# Tuning a minibinder against a Lokiarchaeota thioredoxin family protein

Target sequence: MDQTNEKLKVDIYVPLDACACEWDKFINRVFETLTPYLNFIDYNTKNLNSEEAYNLNLHGKCVVIEGKKVISASYLLKNEITNILKEKGLI

Starting binder: DREFRELREELLGHPEASEEEREIARDALRFLREEVERQRRRRGLSRAELASAIFRGASRRLRRLARREGYDREDVHEIFDQAFYRVFLAQ

The target is a thioredoxin family protein from Candidatus Lokiarchaeota, or possibly one domain of it. The site centers on target residues Val70 to Asn79, which run from a strand through a loop into a helix bearing Tyr75 and Leu76. The target also offers Lys25, Phe26 and Arg29 on another helix, and a loop spanning Asn57 to Lys61.

All structures and binding outcomes here are computed, not measured. Each round mutates the current lead, meaning the best version of the 91-residue binder so far.

## Binder helix 4 and the surroundings of target Tyr75

Round 1 is p.Ile79Trp + p.Leu89Met. Both positions lie in binder helix 4, where Ile79 rests against target Tyr75 and Leu89 against target Asn57. The variant scores far below the starting design and yields no reliable pose. Tryptophan may be too bulky beside target Tyr75, though the two mutations are not separated.

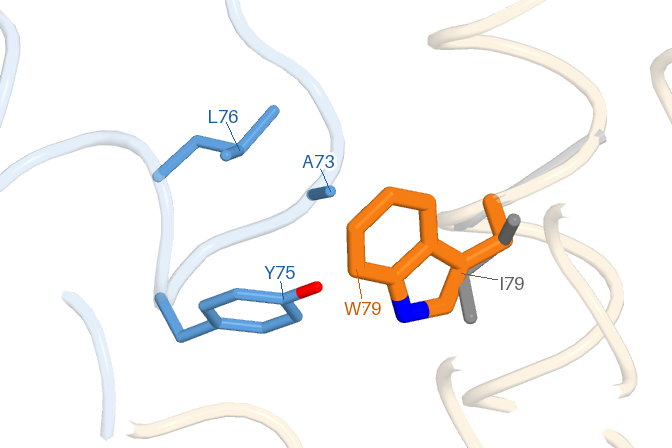
Binder p.Ile79Trp, with the old side chain in gray, the new one in orange, and target Ala73, Tyr75 and Leu76 in blue. Dashes in these pictures mark polar contacts in a single prediction; a bond that most other predictions lack is treated as absent in the text.

Round 2, p.Tyr85Glu, replaces a helix 4 ring that lies against target Leu58, Val70 and Ser72 and hydrogen bonds to the backbone of target His59 and Gly60. It is predicted to weaken binding. Glutamate keeps only the contact with target Val70, and a few binder contacts elsewhere disappear. A negative charge probably suits this partly nonpolar patch poorly.

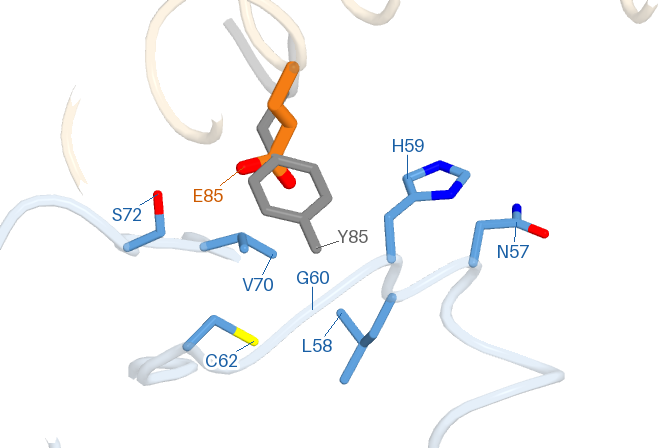
Binder p.Tyr85Glu beside target Leu58, His59, Gly60, Val70 and Ser72.

Round 3 brings p.Glu16Asp + p.Glu21Gln, in a binder loop and helix 2 respectively. Both glutamates touch target Tyr75. The result is a better predicted binder and becomes the current lead. Binder Gln21 stays on that ring, while Asp16 only grazes target Tyr75 and Asn79. Elsewhere, binder Asp72 gains a salt bridge to target Arg29 and binder Glu74 settles against target Lys25 and Phe26, although binder Arg86 loses its bridge to target Glu80. A neutral amide may be a better neighbor for the ring, but this round cannot divide the credit.

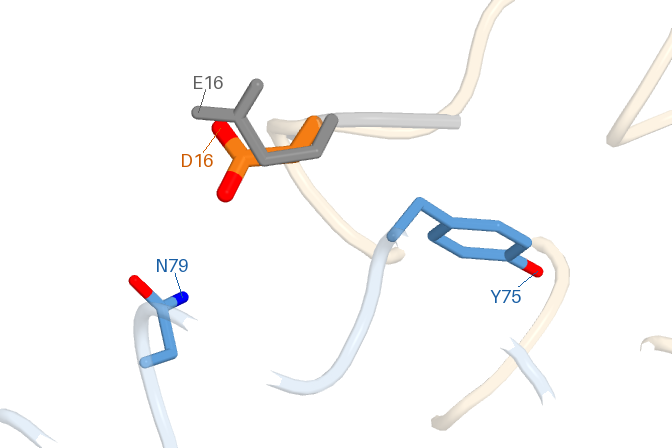
Binder p.Glu16Asp with target Tyr75 and Asn79.

Round 4 tries p.His14Gln + p.Tyr85Asp. Binder loop residue His14 contacts target Tyr75, Leu76 and Asn79, hydrogen bonding to the last, and binder Tyr85 still sits against the loop around target His59. The pair is predicted to impair binding severely. Binder Gln14 reaches only target Leu76, Asp85 has no lasting partner, and two backbone hydrogen bonds to target Ser72 vanish. The acid at position 85 is a plausible cause, given round 2, but Gln14 may contribute.

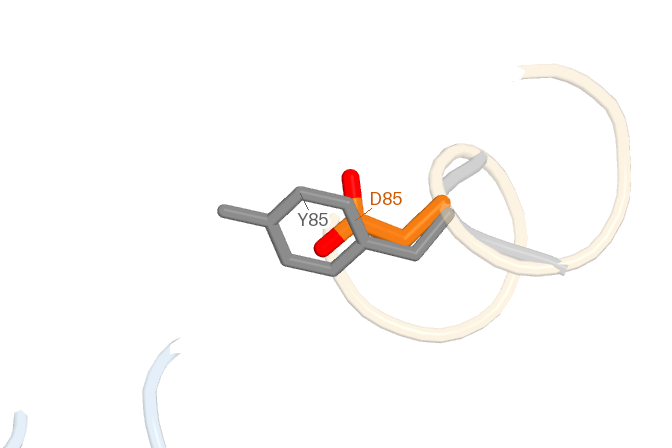
Binder p.Tyr85Asp, with the old binder overlaid on the new pose and no target residue near enough to draw.

Round 5 tests p.Tyr85His, removing the tyrosine's contacts with target Leu58, His59, Gly60, Val70 and Ser72. It scores above the current lead and is carried forward. The histidine merely brushes target His59. Binder Glu78 gains contact with target Ala73, while binder Glu78 and Gln82 lose their backbone hydrogen bonds to target Ser72. These contacts do not explain the gain. The position appears to tolerate a largely neutral ring better than an acid, without needing tyrosine's particular bonds.

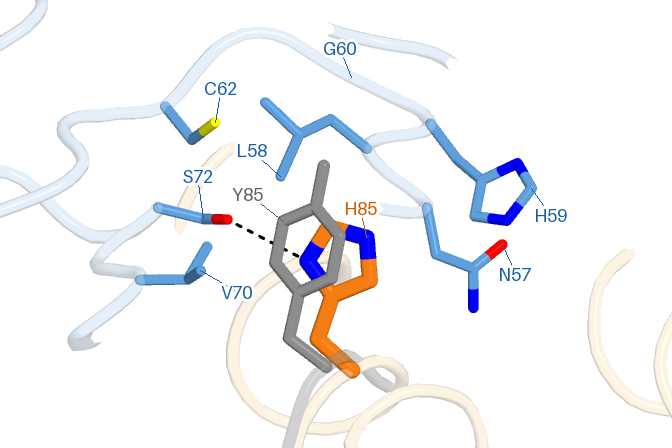
Binder p.Tyr85His near target Leu58, His59, Gly60, Val70 and Ser72.

## Target Arg29 and the helix bearing Tyr75

Round 6 combines p.Glu10Met + p.Asp75Gln. Glu10, in binder helix 1, skims target Leu76, and Asp75, in binder helix 4, forms a salt bridge with target Arg29. This is a poorer predicted binder. Methionine does pack against target Leu76, but target Arg29 loses its bridges to binder positions 72 and 75, gaining one to binder Glu74, which leaves target Lys25 and Phe26. The disturbed charge pairing likely outweighs the added packing.

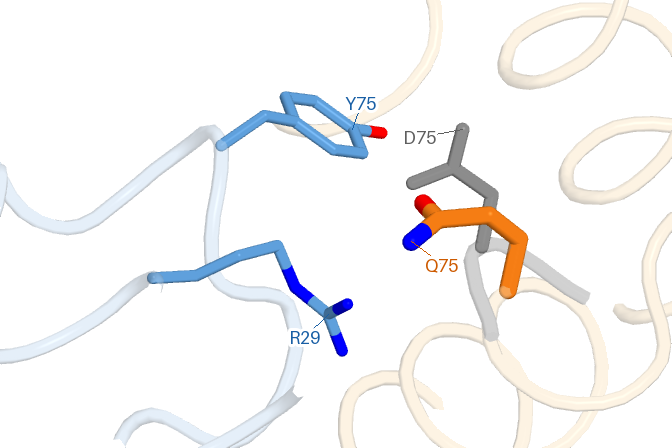
Binder p.Asp75Gln alongside target Arg29 and Tyr75.

In round 7, p.Ile79Tyr changes the isoleucine lying against target Tyr75. The mutation is predicted to weaken binding sharply, and the complex cannot be modelled with confidence. Together with round 1, this suggests a space that fits a compact aliphatic side chain but not a large aromatic one.

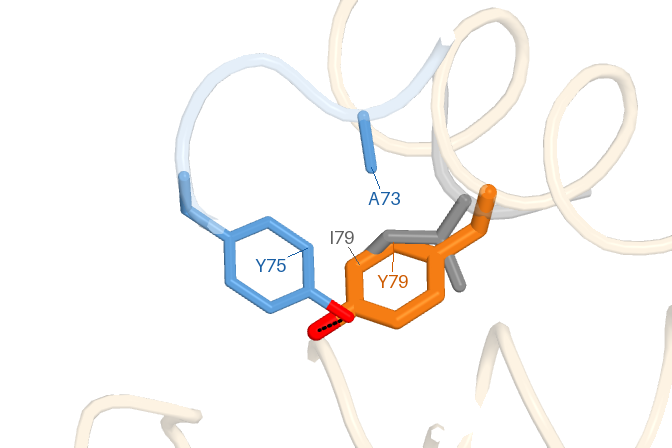
Binder p.Ile79Tyr next to target Ala73 and Tyr75.

Round 8 is p.Asp75Gln + p.Glu78Val. Both binder acids pair with target Arg29, and Glu78 also touches target Phe26 and Ala73 and hydrogen bonds to the side chain and backbone of target Ser74. The variant scores far below the current lead, with no dependable pose to inspect. Valine can make none of those polar side-chain bonds, so losing this network is the likely problem, although neither mutation is tested alone.

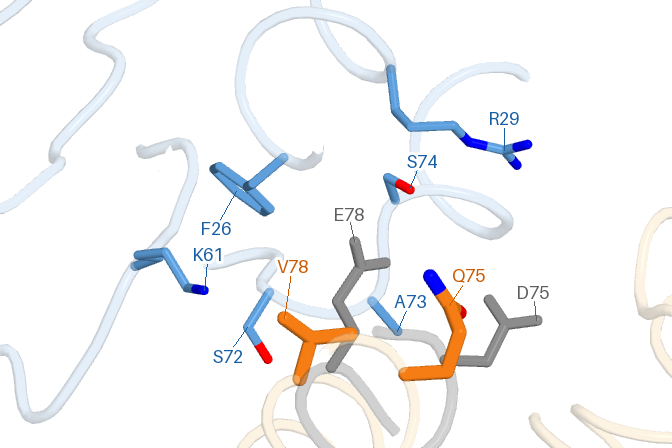
Binder p.Asp75Gln + p.Glu78Val with target Phe26, Arg29, Ala73 and Ser74.

## Binder helix 1 and the following loop

Round 9 makes p.Leu11Phe in helix 1, where the leucine packs against target Leu76 and its backbone hydrogen bonds to target Tyr75. A much poorer predicted binder results. The backbone bond survives, but the phenylalanine fails to pack against target Leu76, and binder Glu74 loses target Phe26. Shape seems to matter here beyond simple hydrophobicity.

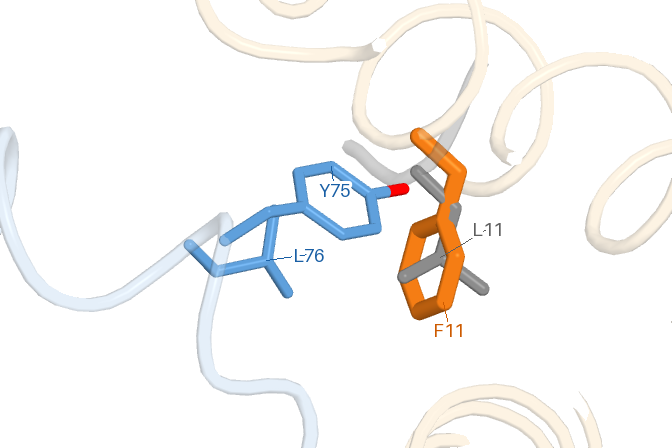
Binder p.Leu11Phe beside target Tyr75 and Leu76.

Round 10 pairs p.His14Ser + p.Phe55Lys. Binder His14 touches target Tyr75, Leu76 and Asn79, whereas Phe55, in binder helix 3, has no persistent target contact in the current lead. The pair is predicted to strengthen binding, and both mutations are kept. Serine stays on target Tyr75, and the lysine finds no steady partner. Binder Glu10, Pro15 and Asp16 now pack against target Leu76, Asn79 and Lys78 respectively, while binder Leu11 leaves target Leu76. A smaller residue may let the loop settle closer, though the lysine could also contribute.

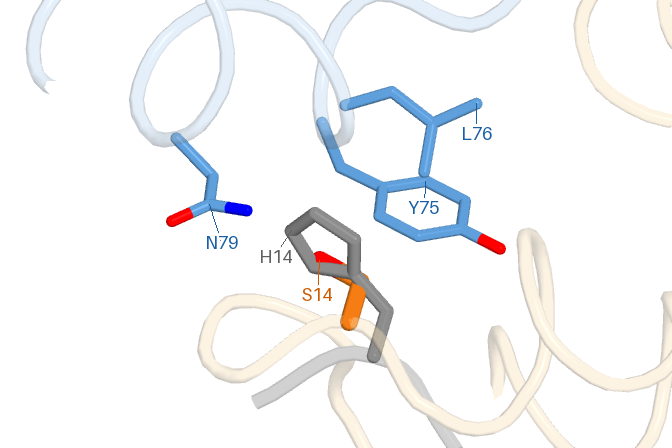
Binder p.His14Ser facing target Tyr75, Leu76 and Asn79.

Round 11 applies p.Ser14Trp + p.Asp75Trp to the serine on target Tyr75 and an aspartate paired with target Arg29. It is predicted to impair binding greatly, and no trustworthy pose emerges. Crowding at either position, loss of the salt bridge, or both could be responsible.

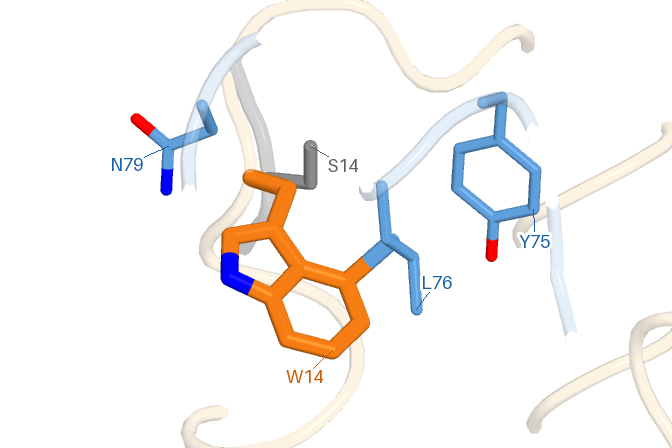
Binder p.Ser14Trp with target Tyr75, Leu76 and Asn79.

## Binder helix 4 along the target's loops

Round 12 is p.Asp81Asn + p.Leu89Ile. The binder's aspartate lightly touches target Ser72, and its leucine just reaches target Asn57 and His59. The variant scores level with the current lead, which stays. Isoleucine packs more fully on the same two residues, asparagine grazes target Gly60 and Ser72, and binder Asp16 loses target Lys78. These marginal positions seem to tolerate conservative swaps.

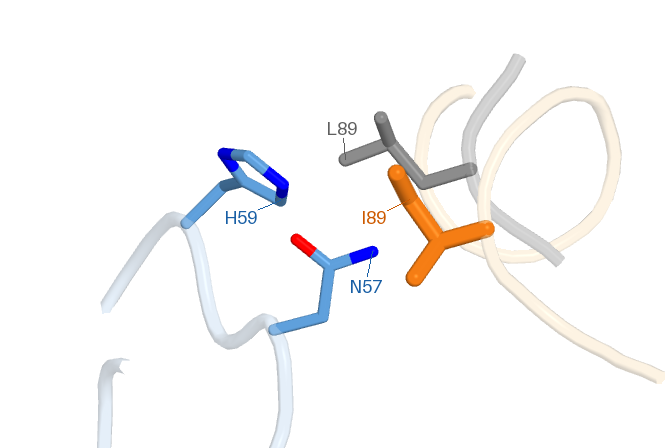
Binder p.Leu89Ile near target Asn57 and His59.

Round 13, p.His77Glu, alters a helix 4 residue with no stable target contact. Predicted binding is essentially unchanged, so the mutation is not kept. The glutamate does form a salt bridge with target Lys61, but that lysine already pairs with binder Glu74, so a second acid may add little.

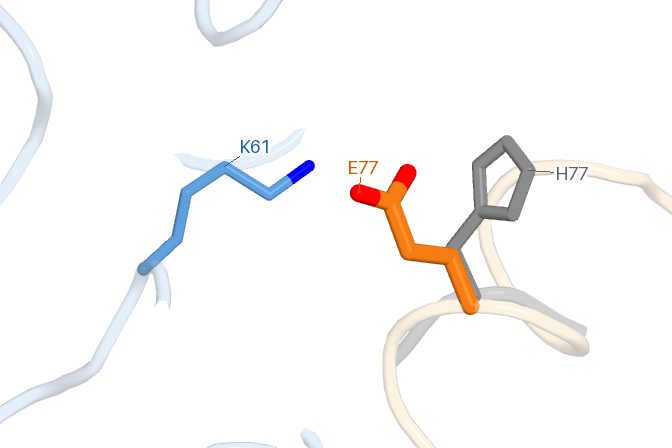
Binder p.His77Glu and target Lys61.

Round 14 tests p.Glu10Met + p.Gln82Val. Both original residues contact target Leu76, and the glutamine also lies against target Ser72 and Ala73, hydrogen bonding to their backbone. The design scores below the current lead. Methionine keeps its contact, but valine retains only the packing on target Ser72 and Ala73, and binder Glu78 loses its bridge to target Arg29. The missing hydrogen bonds are a likely cost, though methionine's effect is never isolated.

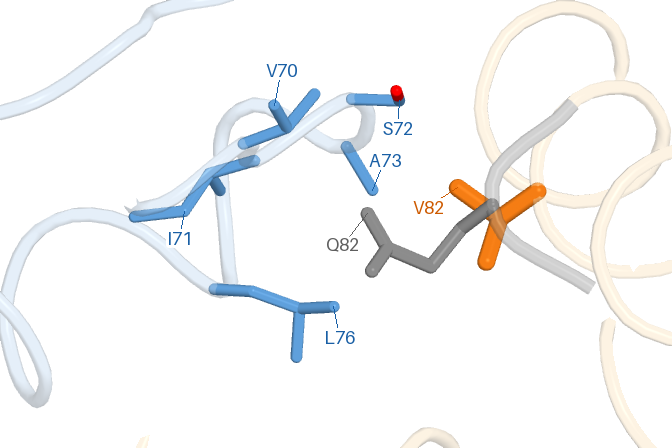
Binder p.Gln82Val with target Val70, Ile71, Ser72, Ala73 and Leu76.

## Binder helices 1 and 2

Round 15 introduces p.Glu20Arg + p.Asp27Gln at helix 2 positions that lack lasting target contacts. It scores about the same as the current lead and is set aside. Neither new residue engages the target, which probably explains the indifference to charge.

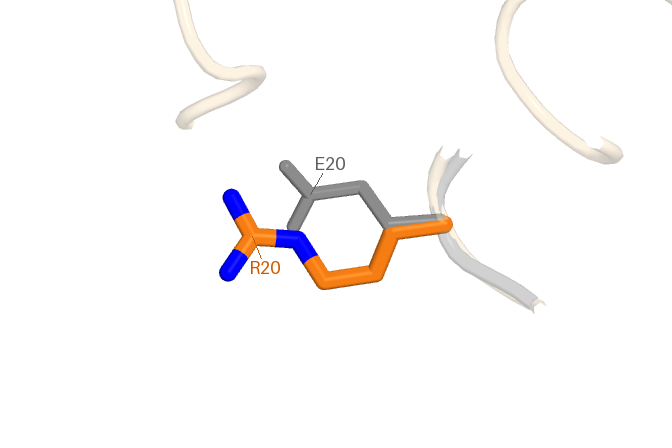
Binder p.Glu20Arg, with no target residue close enough to show.

Round 16 is p.Glu10Ser + p.Phe31Leu. Binder Glu10 leans on target Leu76, while binder Phe31 in helix 2 has no regular target partner. The variant is a comparable predicted binder, and the current lead stands. Serine hardly reaches target Leu76 and the new leucine makes no steady contact, suggesting that packing from position 10 contributes little.

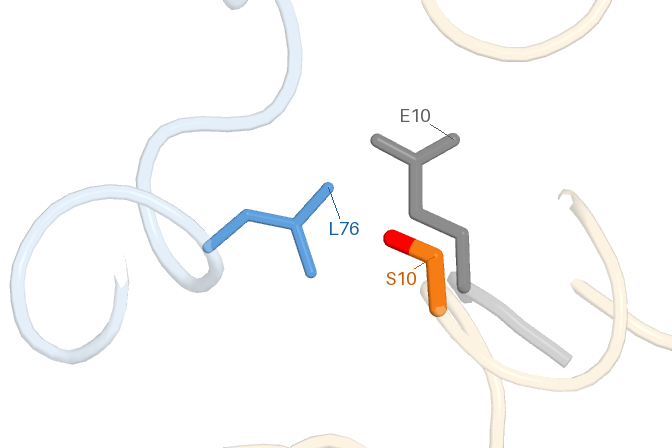
Binder p.Glu10Ser beside target Leu76.

Round 17, p.Leu11Ala + p.Gln21Met, changes two neighbors of target Tyr75: the leucine bonds to it through the backbone, and the glutamine packs against it. The pair is predicted to weaken binding markedly. Both interactions persist, yet binder Pro15, Asp16 and Glu74 lose target Asn79, Lys78 and Phe26 respectively. The leucine may help position the binder's loop, which would fit round 9 too, but methionine could share the blame.

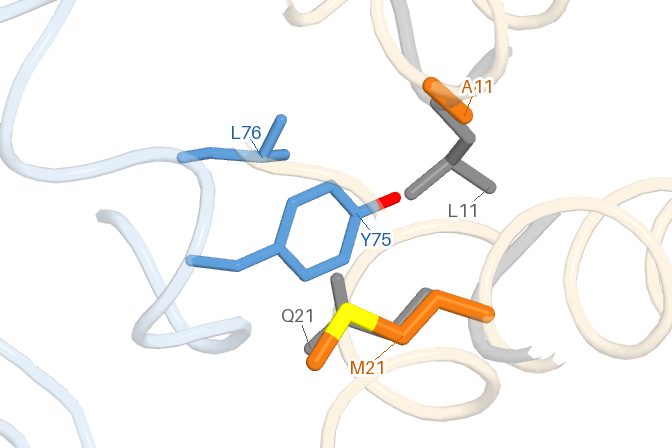
Binder p.Leu11Ala + p.Gln21Met around target Tyr75 and Leu76.

Round 18, p.Gln21Glu, restores the starting residue at a position touching target Tyr75. It scores below the current lead. Glutamate still meets the ring, while binder Glu74 loses target Phe26. Since the two side chains are nearly the same shape, charge is the likely difference, supporting a role for glutamine in round 3.

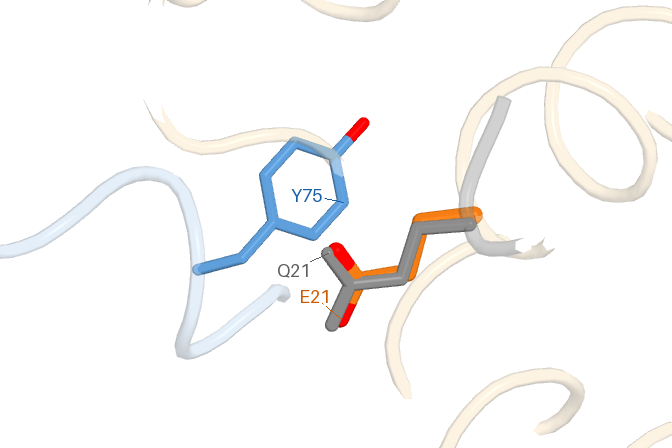
Binder p.Gln21Glu against target Tyr75.

## What this target wants from a binder

The best design overall comes from round 10 and carries p.His14Ser + p.Glu16Asp + p.Glu21Gln + p.Phe55Lys + p.Tyr85His. It is a far better predicted binder than the start, with a confidently modelled interface.

Final sequence: DREFRELREELLGSPDASEEQREIARDALRFLREEVERQRRRRGLSRAELASAIKRGASRRLRRLARREGYDREDVHEIFDQAFHRVFLAQ

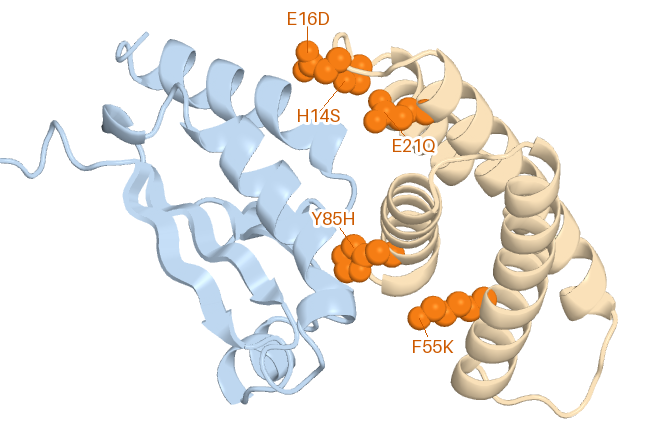
The whole final complex, with the target in pale blue, the binder in pale orange and side chains that differ from the start as orange spheres.

The predictions favor a close-fitting surround for target Tyr75: binder leucine at 11, isoleucine at 79, neutral glutamine at 21 and, less certainly, a small residue at 14. They also favor binder acids at 72, 75 and 78 around target Arg29, with binder Glu74 pairing with target Lys61. Binder Glu78 and Gln82 supply hydrogen bonds to the target backbone from Ser72 to Ser74, although the evidence for keeping them comes from paired mutations. At binder position 85, histidine is preferred to tyrosine.

The predictions disfavor large aromatics at binder positions 11 and 79, acids at 21 and 85, and combinations that strip acidic partners from target Arg29. The swaps tried at binder positions 20, 27, 31, 77 and 81 make little difference, and an extra contact at the rim does not by itself improve predicted binding.